The target is a bacterial DUF6876 domain-containing protein: MSLFDLSTLTEFTGTERYYRISRRHLLTDGTKYLAEQAQCFWMMDAIASHLMEIGTADWFVVVKTMVKNAAAVMVYEDGNGHEHARQEIPYTDFPLAEITLYACWDGEHWVIMLPSEY

The starting binder is a nanobody, numbered sequentially along its chain: EVQLVESGGGVVQPGRSLRLSCAASQFTLSYFRMHWVRQAPGKGLEWIGNIDYEGNTDYNPSLKSLVTISRDDSTNTLYLQMNSLRAEDTAIYYCARRRPPFRGGEFDYWGKGTLVTVSS

Structure prediction before any mutation:
Amino acid sequence: MSLFDLSTLTEFTGTERYYRISRRHLLTDGTKYLAEQAQCFWMMDAIASHLMEIGTADWFVVVKTMVKNAAAVMVYEDGNGHEHARQEIPYTDFPLAEITLYACWDGEHWVIMLPSEY
Amino acid sequence: EVQLVESGGGVVQPGRSLRLSCAASQFTLSYFRMHWVRQAPGKGLEWIGNIDYEGNTDYNPSLKSLVTISRDDSTNTLYLQMNSLRAEDTAIYYCARRRPPFRGGEFDYWGKGTLVTVSS
């Protein structure tokens, strides 16, 4: 909310570094910043877990998180809007009403990034 | 299979405006950074501009005042508006989808192009 601004995320147009959150899952400069500023490493961990279940046949996954009444739904889609999975979150203090993240398989790791970094 | 199909080209008089379309199938257009590129007869490719996930545009500085890129998510269609056309704008116009960041900076899918001829 007040300490963190969506417009700052659009300033991330690429990444200089990758930040490991698991053996096969990395964050970018933008998603590292998001995880720290919005205190949402839990979201990154949830994404990593679902990516393990989805597998790597589809190298591109869109993750949409929508927050309403302190509850959230995270929806995982392919690049054509077809749903792979969803997870309901009974409580979150995530400060944005919605956020979209991309996960891209680079042949060795899933990289979780902001759309502006794609 | 992913497809991009350009349309709206044709013969147009100098000074006029023209709107080109690029219909995308088998992928959600707004998830990807999309570009317009043109090739004049006997010349190399010239980048026109792009539009990103959030609708932000960036243009070739030499064309910025003459072109506008937009999209309609409900029809999965990309547009190029061109104004004040001149003979030098005669070219084949292509839409292209940005290749993922780990695979170089080039495009992974192209349309077949649409010809614009600016002629009196």

Every structure and outcome here comes from a computed prediction of the interface, not from measurement.

## Variant 1: F32I/Y53G/R98H

The binder's F32 rests against target F60, G79 and Y118. Its Y53 hydrogen-bonds to target T100 and packs against T100 and P115, while its R98 grazes Y118. Could F32I/Y53G/R98H give a tighter predicted hold?

Prediction: No, a far looser one, with no reliable placement on the target. Losing two aromatic rings is a plausible cause, though the mutations cannot be judged separately. The starting sequence remains the working design.

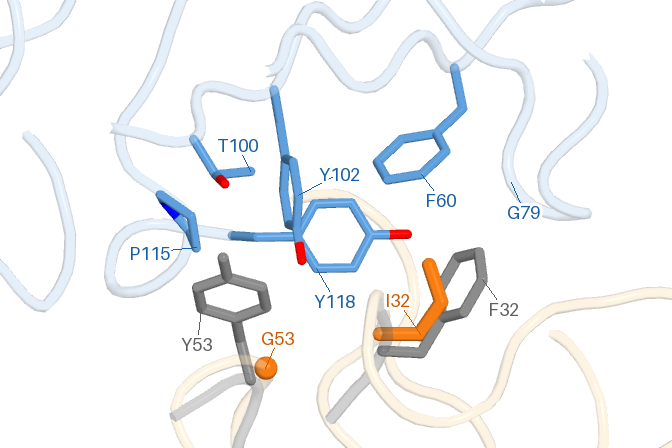
F32I and Y53G near target F60, T100, P115 and Y118, with old side chains gray, new ones orange and target residues blue. These views use one predicted model apiece and draw its polar contacts as dashes; only those that persist from model to model count as bonds in the text.

## Variant 2: R98G/P100S/P101R

In the binder's CDR3 loop, P100 sits against target W59 and Y118, P101 leans on Y118, and R98 brushes it. Is R98G/P100S/P101R predicted to strengthen or weaken binding?

Prediction: It weakens binding sharply and is set aside. No clear bound arrangement emerges. Replacing both prolines and adding a glycine may leave the loop too flexible.

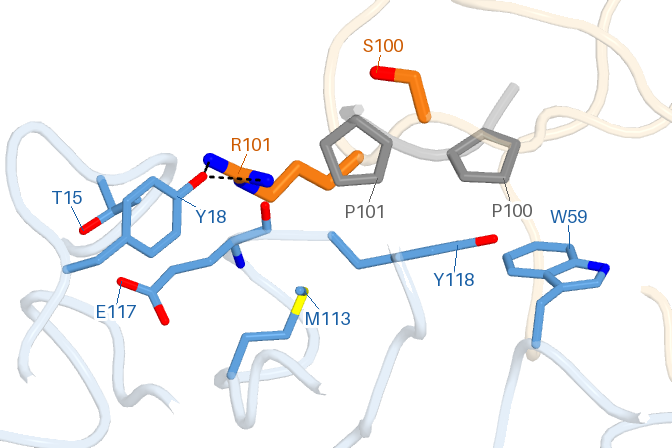
P100S and P101R with target Y18, W59, M113 and Y118.

## Variant 3: E54S/F102L

The binder's F102 nestles among target Y18, C104, D106, V111 and M113, while its E54 just reaches target T10. Quick question: does E54S/F102L improve modelled binding?

Prediction: No, it binds worse and is dropped. The new contacts are uncertain, but leucine may fill this largely nonpolar patch less fully than phenylalanine. E54S could also contribute.

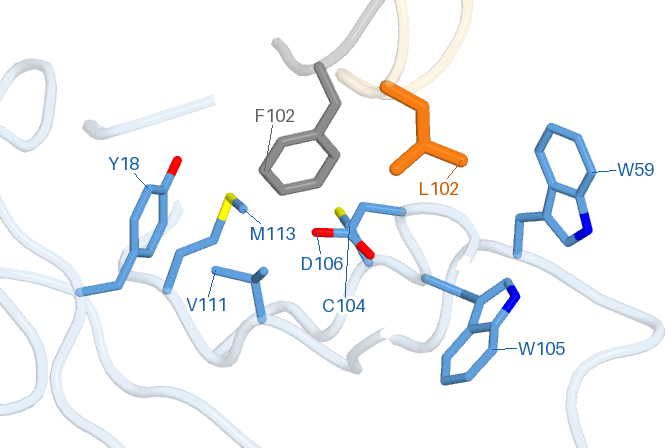
F102L among target Y18, C104, D106, V111 and M113.

## Variant 4: Q26Y/F27T

In CDR1, the binder's Q26 skims target N80, and its F27 backbone hydrogen-bonds to the same residue. Could Q26Y/F27T tighten the predicted hold?

Prediction: No, the hold is much looser, so the working design stands. The variant finds no dependable position. Threonine could make the same backbone bond, so perhaps the F27 ring helps shape the loop, or tyrosine fits poorly at 26.

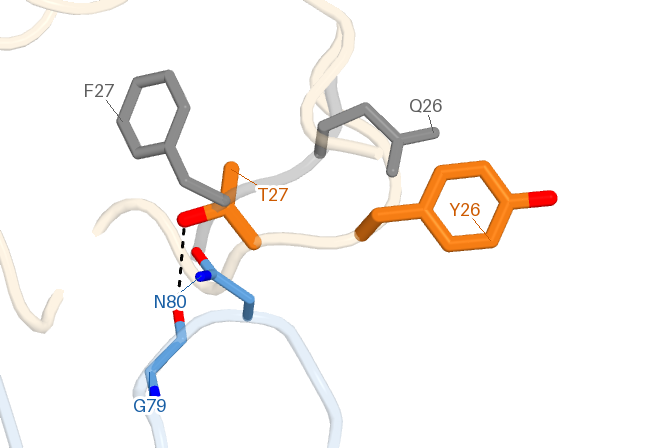
Q26Y and F27T beside target G79 and N80.

## Variant 5: Y31H

The binder's Y31 lies against target V62, K64 and G79, hydrogen-bonds to K64 and E77, and bonds through its backbone to target Y102. Is Y31H expected to strengthen or weaken binding?

Prediction: It weakens binding greatly, and Y31 stays. The complex cannot be modelled confidently. Histidine is shorter and lacks tyrosine's hydroxyl, so it probably cannot reproduce that combination of packing and polar reach.

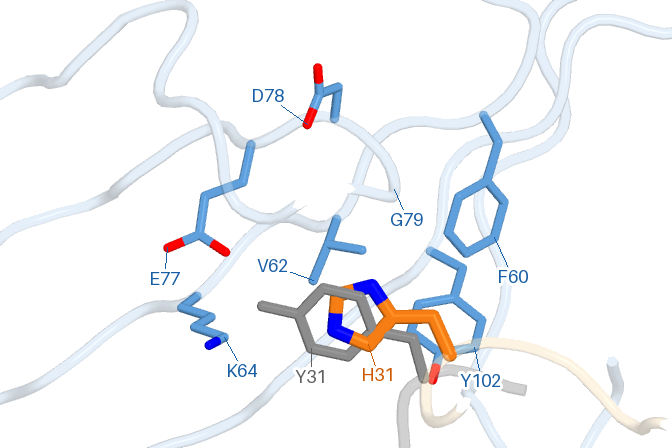
Y31H with target V62, K64, E77, G79 and Y102.

## Variant 6: T28I

The binder's T28 shares a backbone-to-backbone hydrogen bond with target G79 and rests on N80. Does T28I make the binder bind better in the prediction?

Prediction: Yes, binding goes up, and T28I joins the working design. I28 keeps both interactions, so the contacts alone do not explain the gain. Isoleucine branches close to the backbone as threonine does, and may preserve the loop's shape while offering more nonpolar surface.

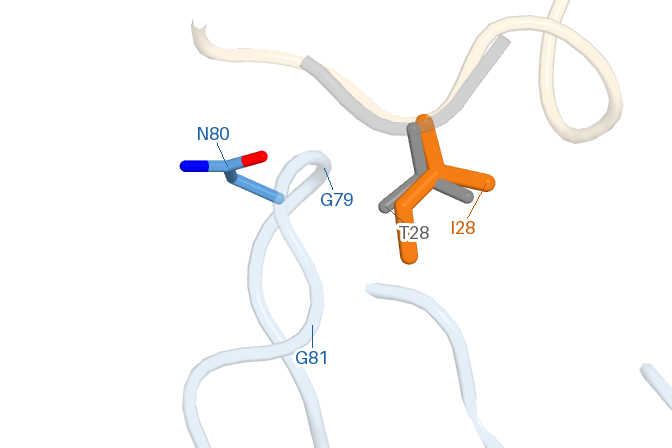
T28I beside target G79, N80 and G81.

## Variant 7: F32L/R98Y/P100S

The binder's R98 now hydrogen-bonds through its backbone to target Y118. Its F32 meets target F60, G79 and Y118, and its P100 meets W59 and Y118. Could F32L/R98Y/P100S give a tighter modelled hold?

Prediction: No, a far looser one, and none is kept. The bound position is unclear. All three residues touch target Y118, so changing them together may undo the fit around that ring.

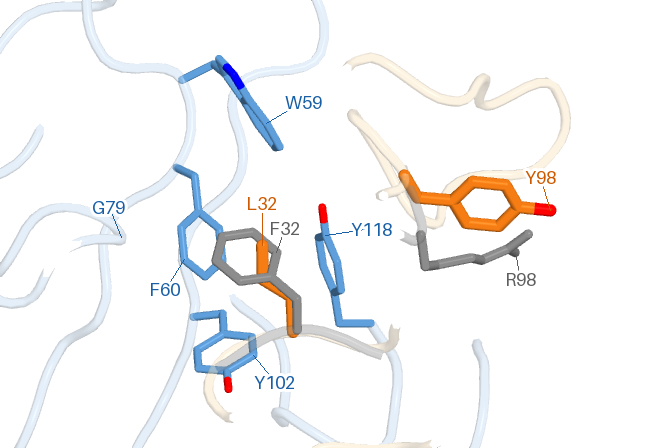
F32L and R98Y near target W59, F60, G79 and Y118.

## Variant 8: P100I

Here the only change is to the binder's P100, which lies against target W59 and Y118. Is P100I predicted to strengthen or weaken binding?

Prediction: It weakens binding substantially, so the working design keeps proline. There are no trustworthy new contacts to explain why. Proline constrains the backbone, and replacing it may shift the loop in a way this particular sequence accommodates poorly.

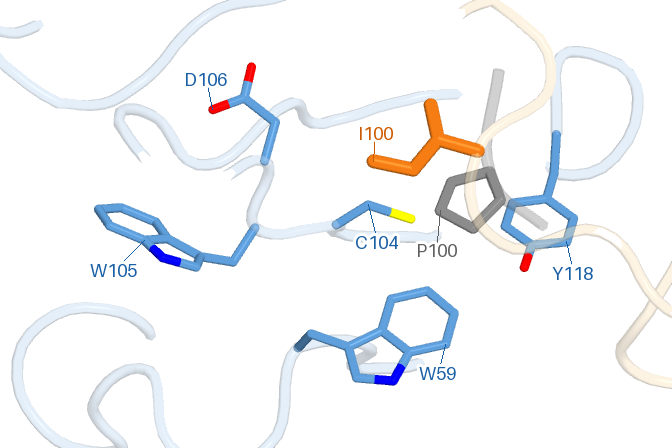
P100I with target W59, C104, W105 and Y118.

## Variant 9: Y53K

In CDR2, the binder's Y53 covers target T100 and P115 and hydrogen-bonds to that threonine. Quick question: does Y53K improve predicted binding?

Prediction: No, it binds worse, and Y53 stays. Where the lysine would sit is uncertain. A flexible, charged chain is probably a poor substitute for a flat ring against these uncharged residues.

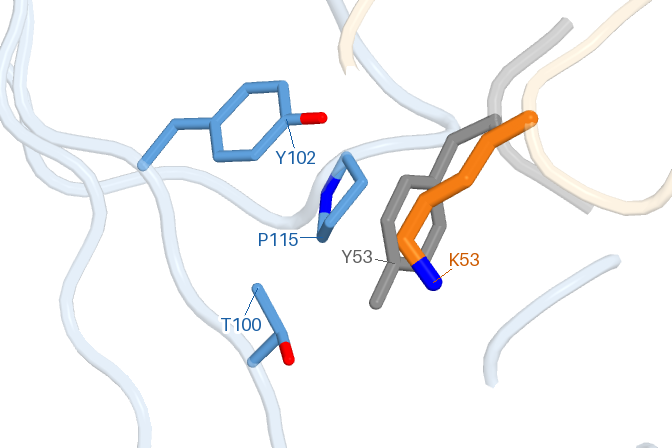
Y53K beside target T100, Y102 and P115.

## Variant 10: Q26G/I28T/R98E

The binder's Q26 grazes target N80, its I28 contacts G79 and N80, and its R98 backbone bonds to target Y118. Could Q26G/I28T/R98E tighten the computed hold?

Prediction: No, the hold loosens greatly, and the variant is discarded. It has no convincing docked position. Besides reversing the helpful T28I, it adds flexibility at 26 and flips the charge at 98, either of which might unsettle a loop.

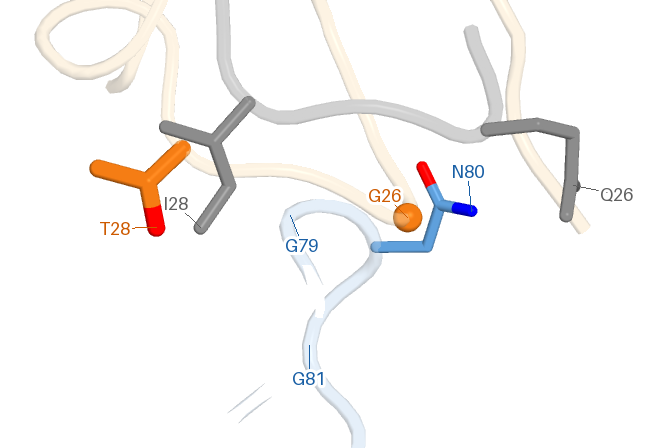
Q26G and I28T near target G79, N80 and G81.

## Variant 11: F27Q/F32V/Y53T

The binder's F27 backbone bonds to target N80, its F32 touches F60, G79 and Y118, and its Y53 engages target T100 and P115. Is F27Q/F32V/Y53T expected to strengthen or weaken binding?

Prediction: It weakens binding severely, leaving the working design unchanged. The new contacts cannot be read reliably. Removing three aromatic rings likely costs both packing surface and loop support.

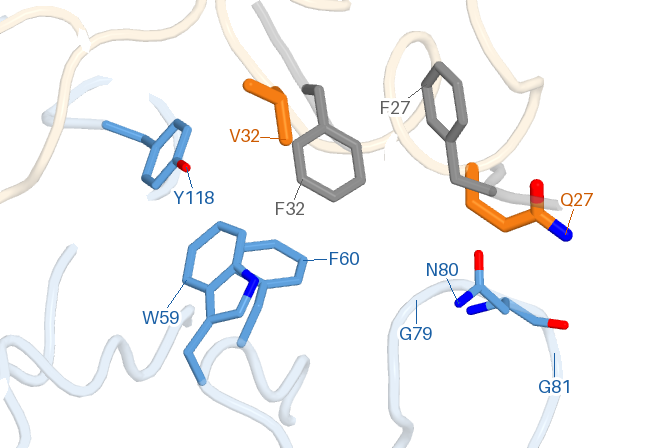
F27Q and F32V with target F60, G79, N80 and Y118.

## Variant 12: I28L/S30D

The binder's I28 bonds to the backbone of target G79 and rests on N80, while its S30 lightly touches target Y102. Does I28L/S30D improve modelled binding?

Prediction: No, it binds far worse and is not kept. No dependable complex appears. Leucine's different branching might fit poorly, or aspartate's charge might be unwelcome at the interface edge.

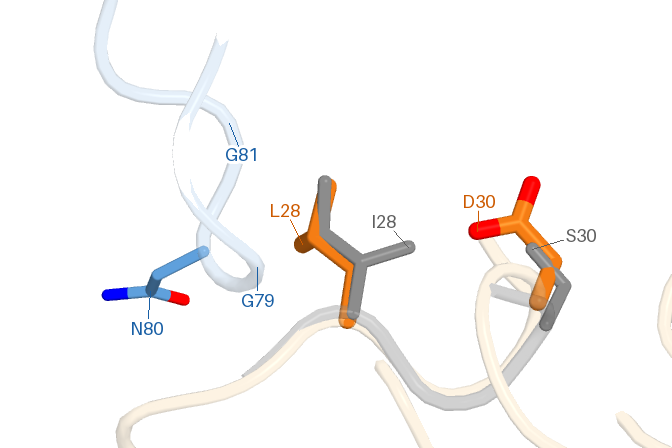
I28L and S30D with target G79, N80 and G81.

## Variant 13: Y53F/R98V/R99F

The binder's Y53 hydrogen-bonds to target T100 and leans on P115. Its R98 backbone bonds to target Y118, which its R99 only brushes. Could Y53F/R98V/R99F give a tighter predicted hold?

Prediction: No, a much looser one, and the working design stands. The binder's placement is uncertain. Phenylalanine lacks tyrosine's hydrogen-bonding hydroxyl, but replacing both arginines with nonpolar residues could matter as much.

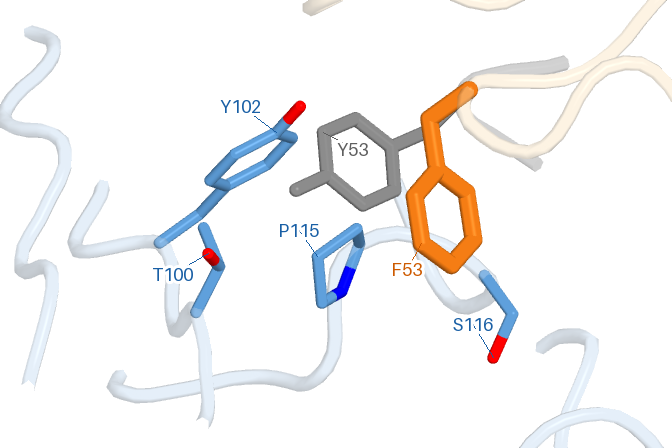
Y53F near target T100, Y102, P115 and S116.

## Variant 14: Q26G/I28T/P101R

The binder's Q26 skims target N80, its I28 meets G79 and N80, and its P101 sits on target Y118. Is Q26G/I28T/P101R predicted to strengthen or weaken binding?

Prediction: It weakens binding sharply and is dropped, with no clear bound geometry. Arginine may be too long to replace a compact proline, although Q26G/I28T, shared with variant 10, could account for the loss.

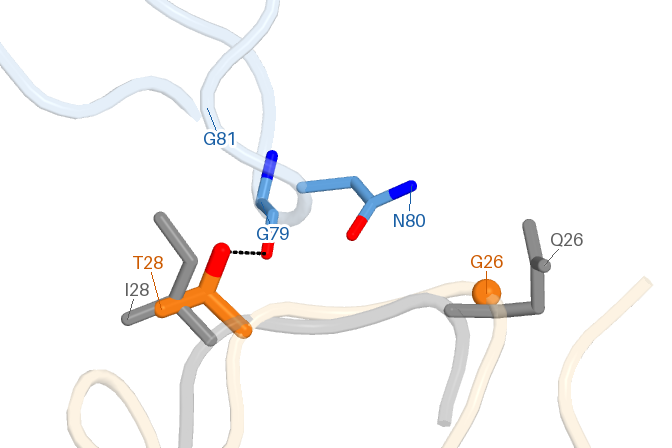
Q26G and I28T beside target G79, N80 and G81.

## Variant 15: S30N/Y31N

The binder's S30 grazes target Y102. Its Y31 now packs against target F60, V62, K64 and G79, with hydrogen bonds to K64, E77 and Y102. Quick question: does S30N/Y31N improve computed binding?

Prediction: No, it binds far worse, and neither mutation stays. The new contacts are unresolved. As with Y31H, a shorter polar residue probably cannot span tyrosine's site, though S30N may add to the damage.

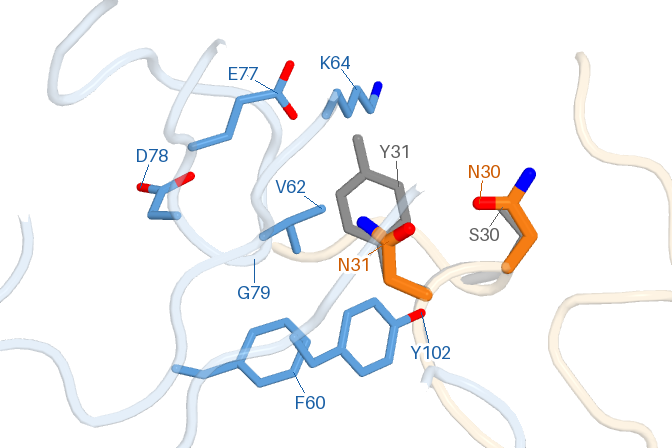
S30N and Y31N, overlaid on the working design's pose, with target F60, V62, K64, E77 and Y102.

## Variant 16: E54Q/R99M

Both binder residues make only glancing contact, E54 with target T10 and R99 with target Y118. Could E54Q/R99M tighten the predicted hold?

Prediction: Yes, the hold is tighter, and both enter the working design. Q54 now packs against target T10, while M99 still only brushes Y118. Neutral glutamine may settle more easily against the target, or methionine may help CDR3 indirectly. Neither can be credited alone.

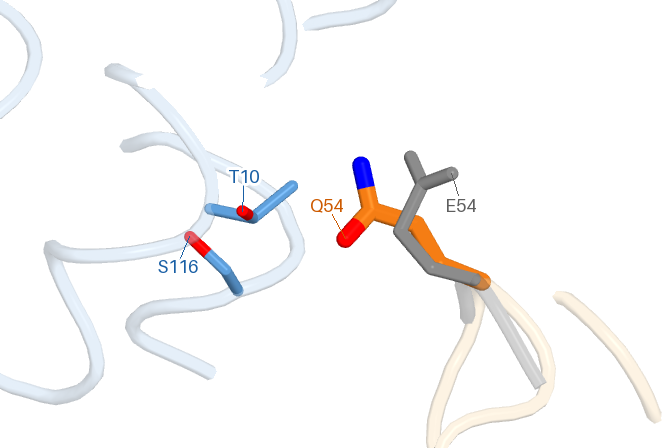
E54Q beside target T10 and S116.

## Variant 17: I28T/R98E/R103K

The binder's R103 now lies against target W59 and hydrogen-bonds to the backbone of W105. Its I28 contacts target G79 and N80, and its R98 backbone bonds to Y118. Is I28T/R98E/R103K expected to strengthen or weaken binding?

Prediction: It weakens binding greatly and is set aside, with no reliable placement. Lysine lacks arginine's flat tip, which may suit the tryptophan, but I28T/R98E also accompanies the large loss in variant 10.

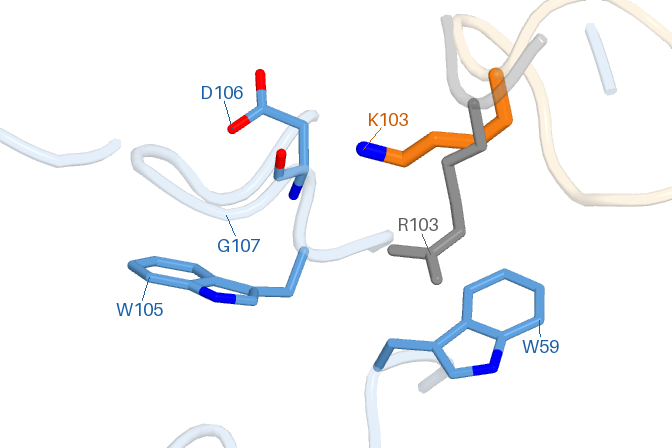
R103K, overlaid on the working design's pose, near target W59, W105 and D106.

## Variant 18: D52L/Q54E/P100I

The binder's D52 has no consistent target contact, its Q54 rests on target T10, and its P100 sits against target W59 and Y118. Does D52L/Q54E/P100I improve predicted binding?

Prediction: Yes, binding goes up, and this becomes the working design. I100 packs against target W59 and F60, E54 only grazes target T10 and S116, and L52 has no lasting contact. Elsewhere, binder R33 gains packing on target Y118 and a hydrogen bond to the S116 backbone. Binder P101 reaches target C104, while binder Y31 loses its packing on F60 and K64.

This sequence differs from the poorly performing variant 8 only by D52L and R99M. One or both may let the loops settle so that isoleucine fits against the target's aromatic rings.

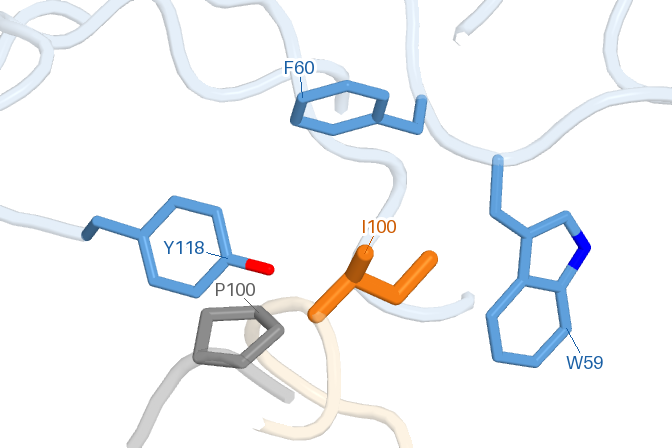
P100I with target W59, F60 and Y118, the previous binder overlaid on the new pose.

## What this target wants

The best design overall is variant 18, which carries T28I/D52L/R99M/P100I relative to the start. It is predicted to bind far better than the starting nanobody, with moderate confidence in the modelled interface.

Its sequence is: EVQLVESGGGVVQPGRSLRLSCAASQFILSYFRMHWVRQAPGKGLEWIGNILYEGNTDYNPSLKSLVTISRDDSTNTLYLQMNSLRAEDTAIYYCARRMIPFRGGEFDYWGKGTLVTVSS

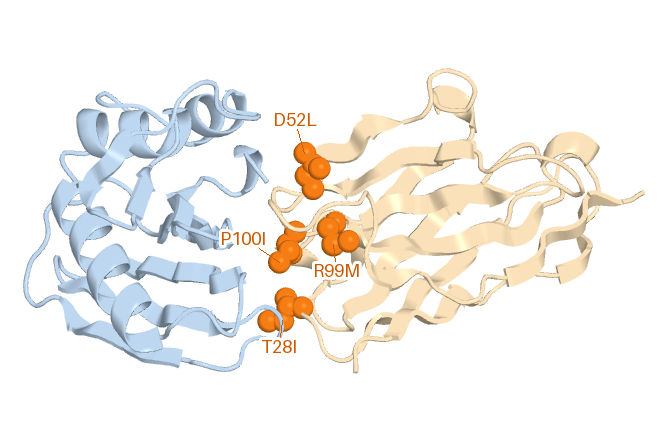
The final complex, with the target pale blue, the binder pale orange and side chains that differ from the start as orange spheres.

In CDR1 and CDR2, the predictions favor tyrosines that both pack and hydrogen-bond: binder Y31 at target V62, K64 and E77, and binder Y53 at target T100 and P115. They also prefer isoleucine to threonine at 28, beside target G79, N80 and G81. Single mutations support each of these choices.

On the less direct evidence of combined mutations, they favor aromatic rings at binder 32, against target F60 and Y118, and at binder 102, against target C104, V111 and M113. The binder's compact P101 and its R33 and R98 gather around target Y118, while its R103 rests on W59. Nonpolar I100 suits target W59 and F60 when binder L52 and M99 are present, so a mutation's value can depend on residues that hardly touch the target.

The predictions argue against shrinking the aromatic side chains, putting lysine at 53, swapping the CDR3 prolines for polar residues, or introducing I100 on its own.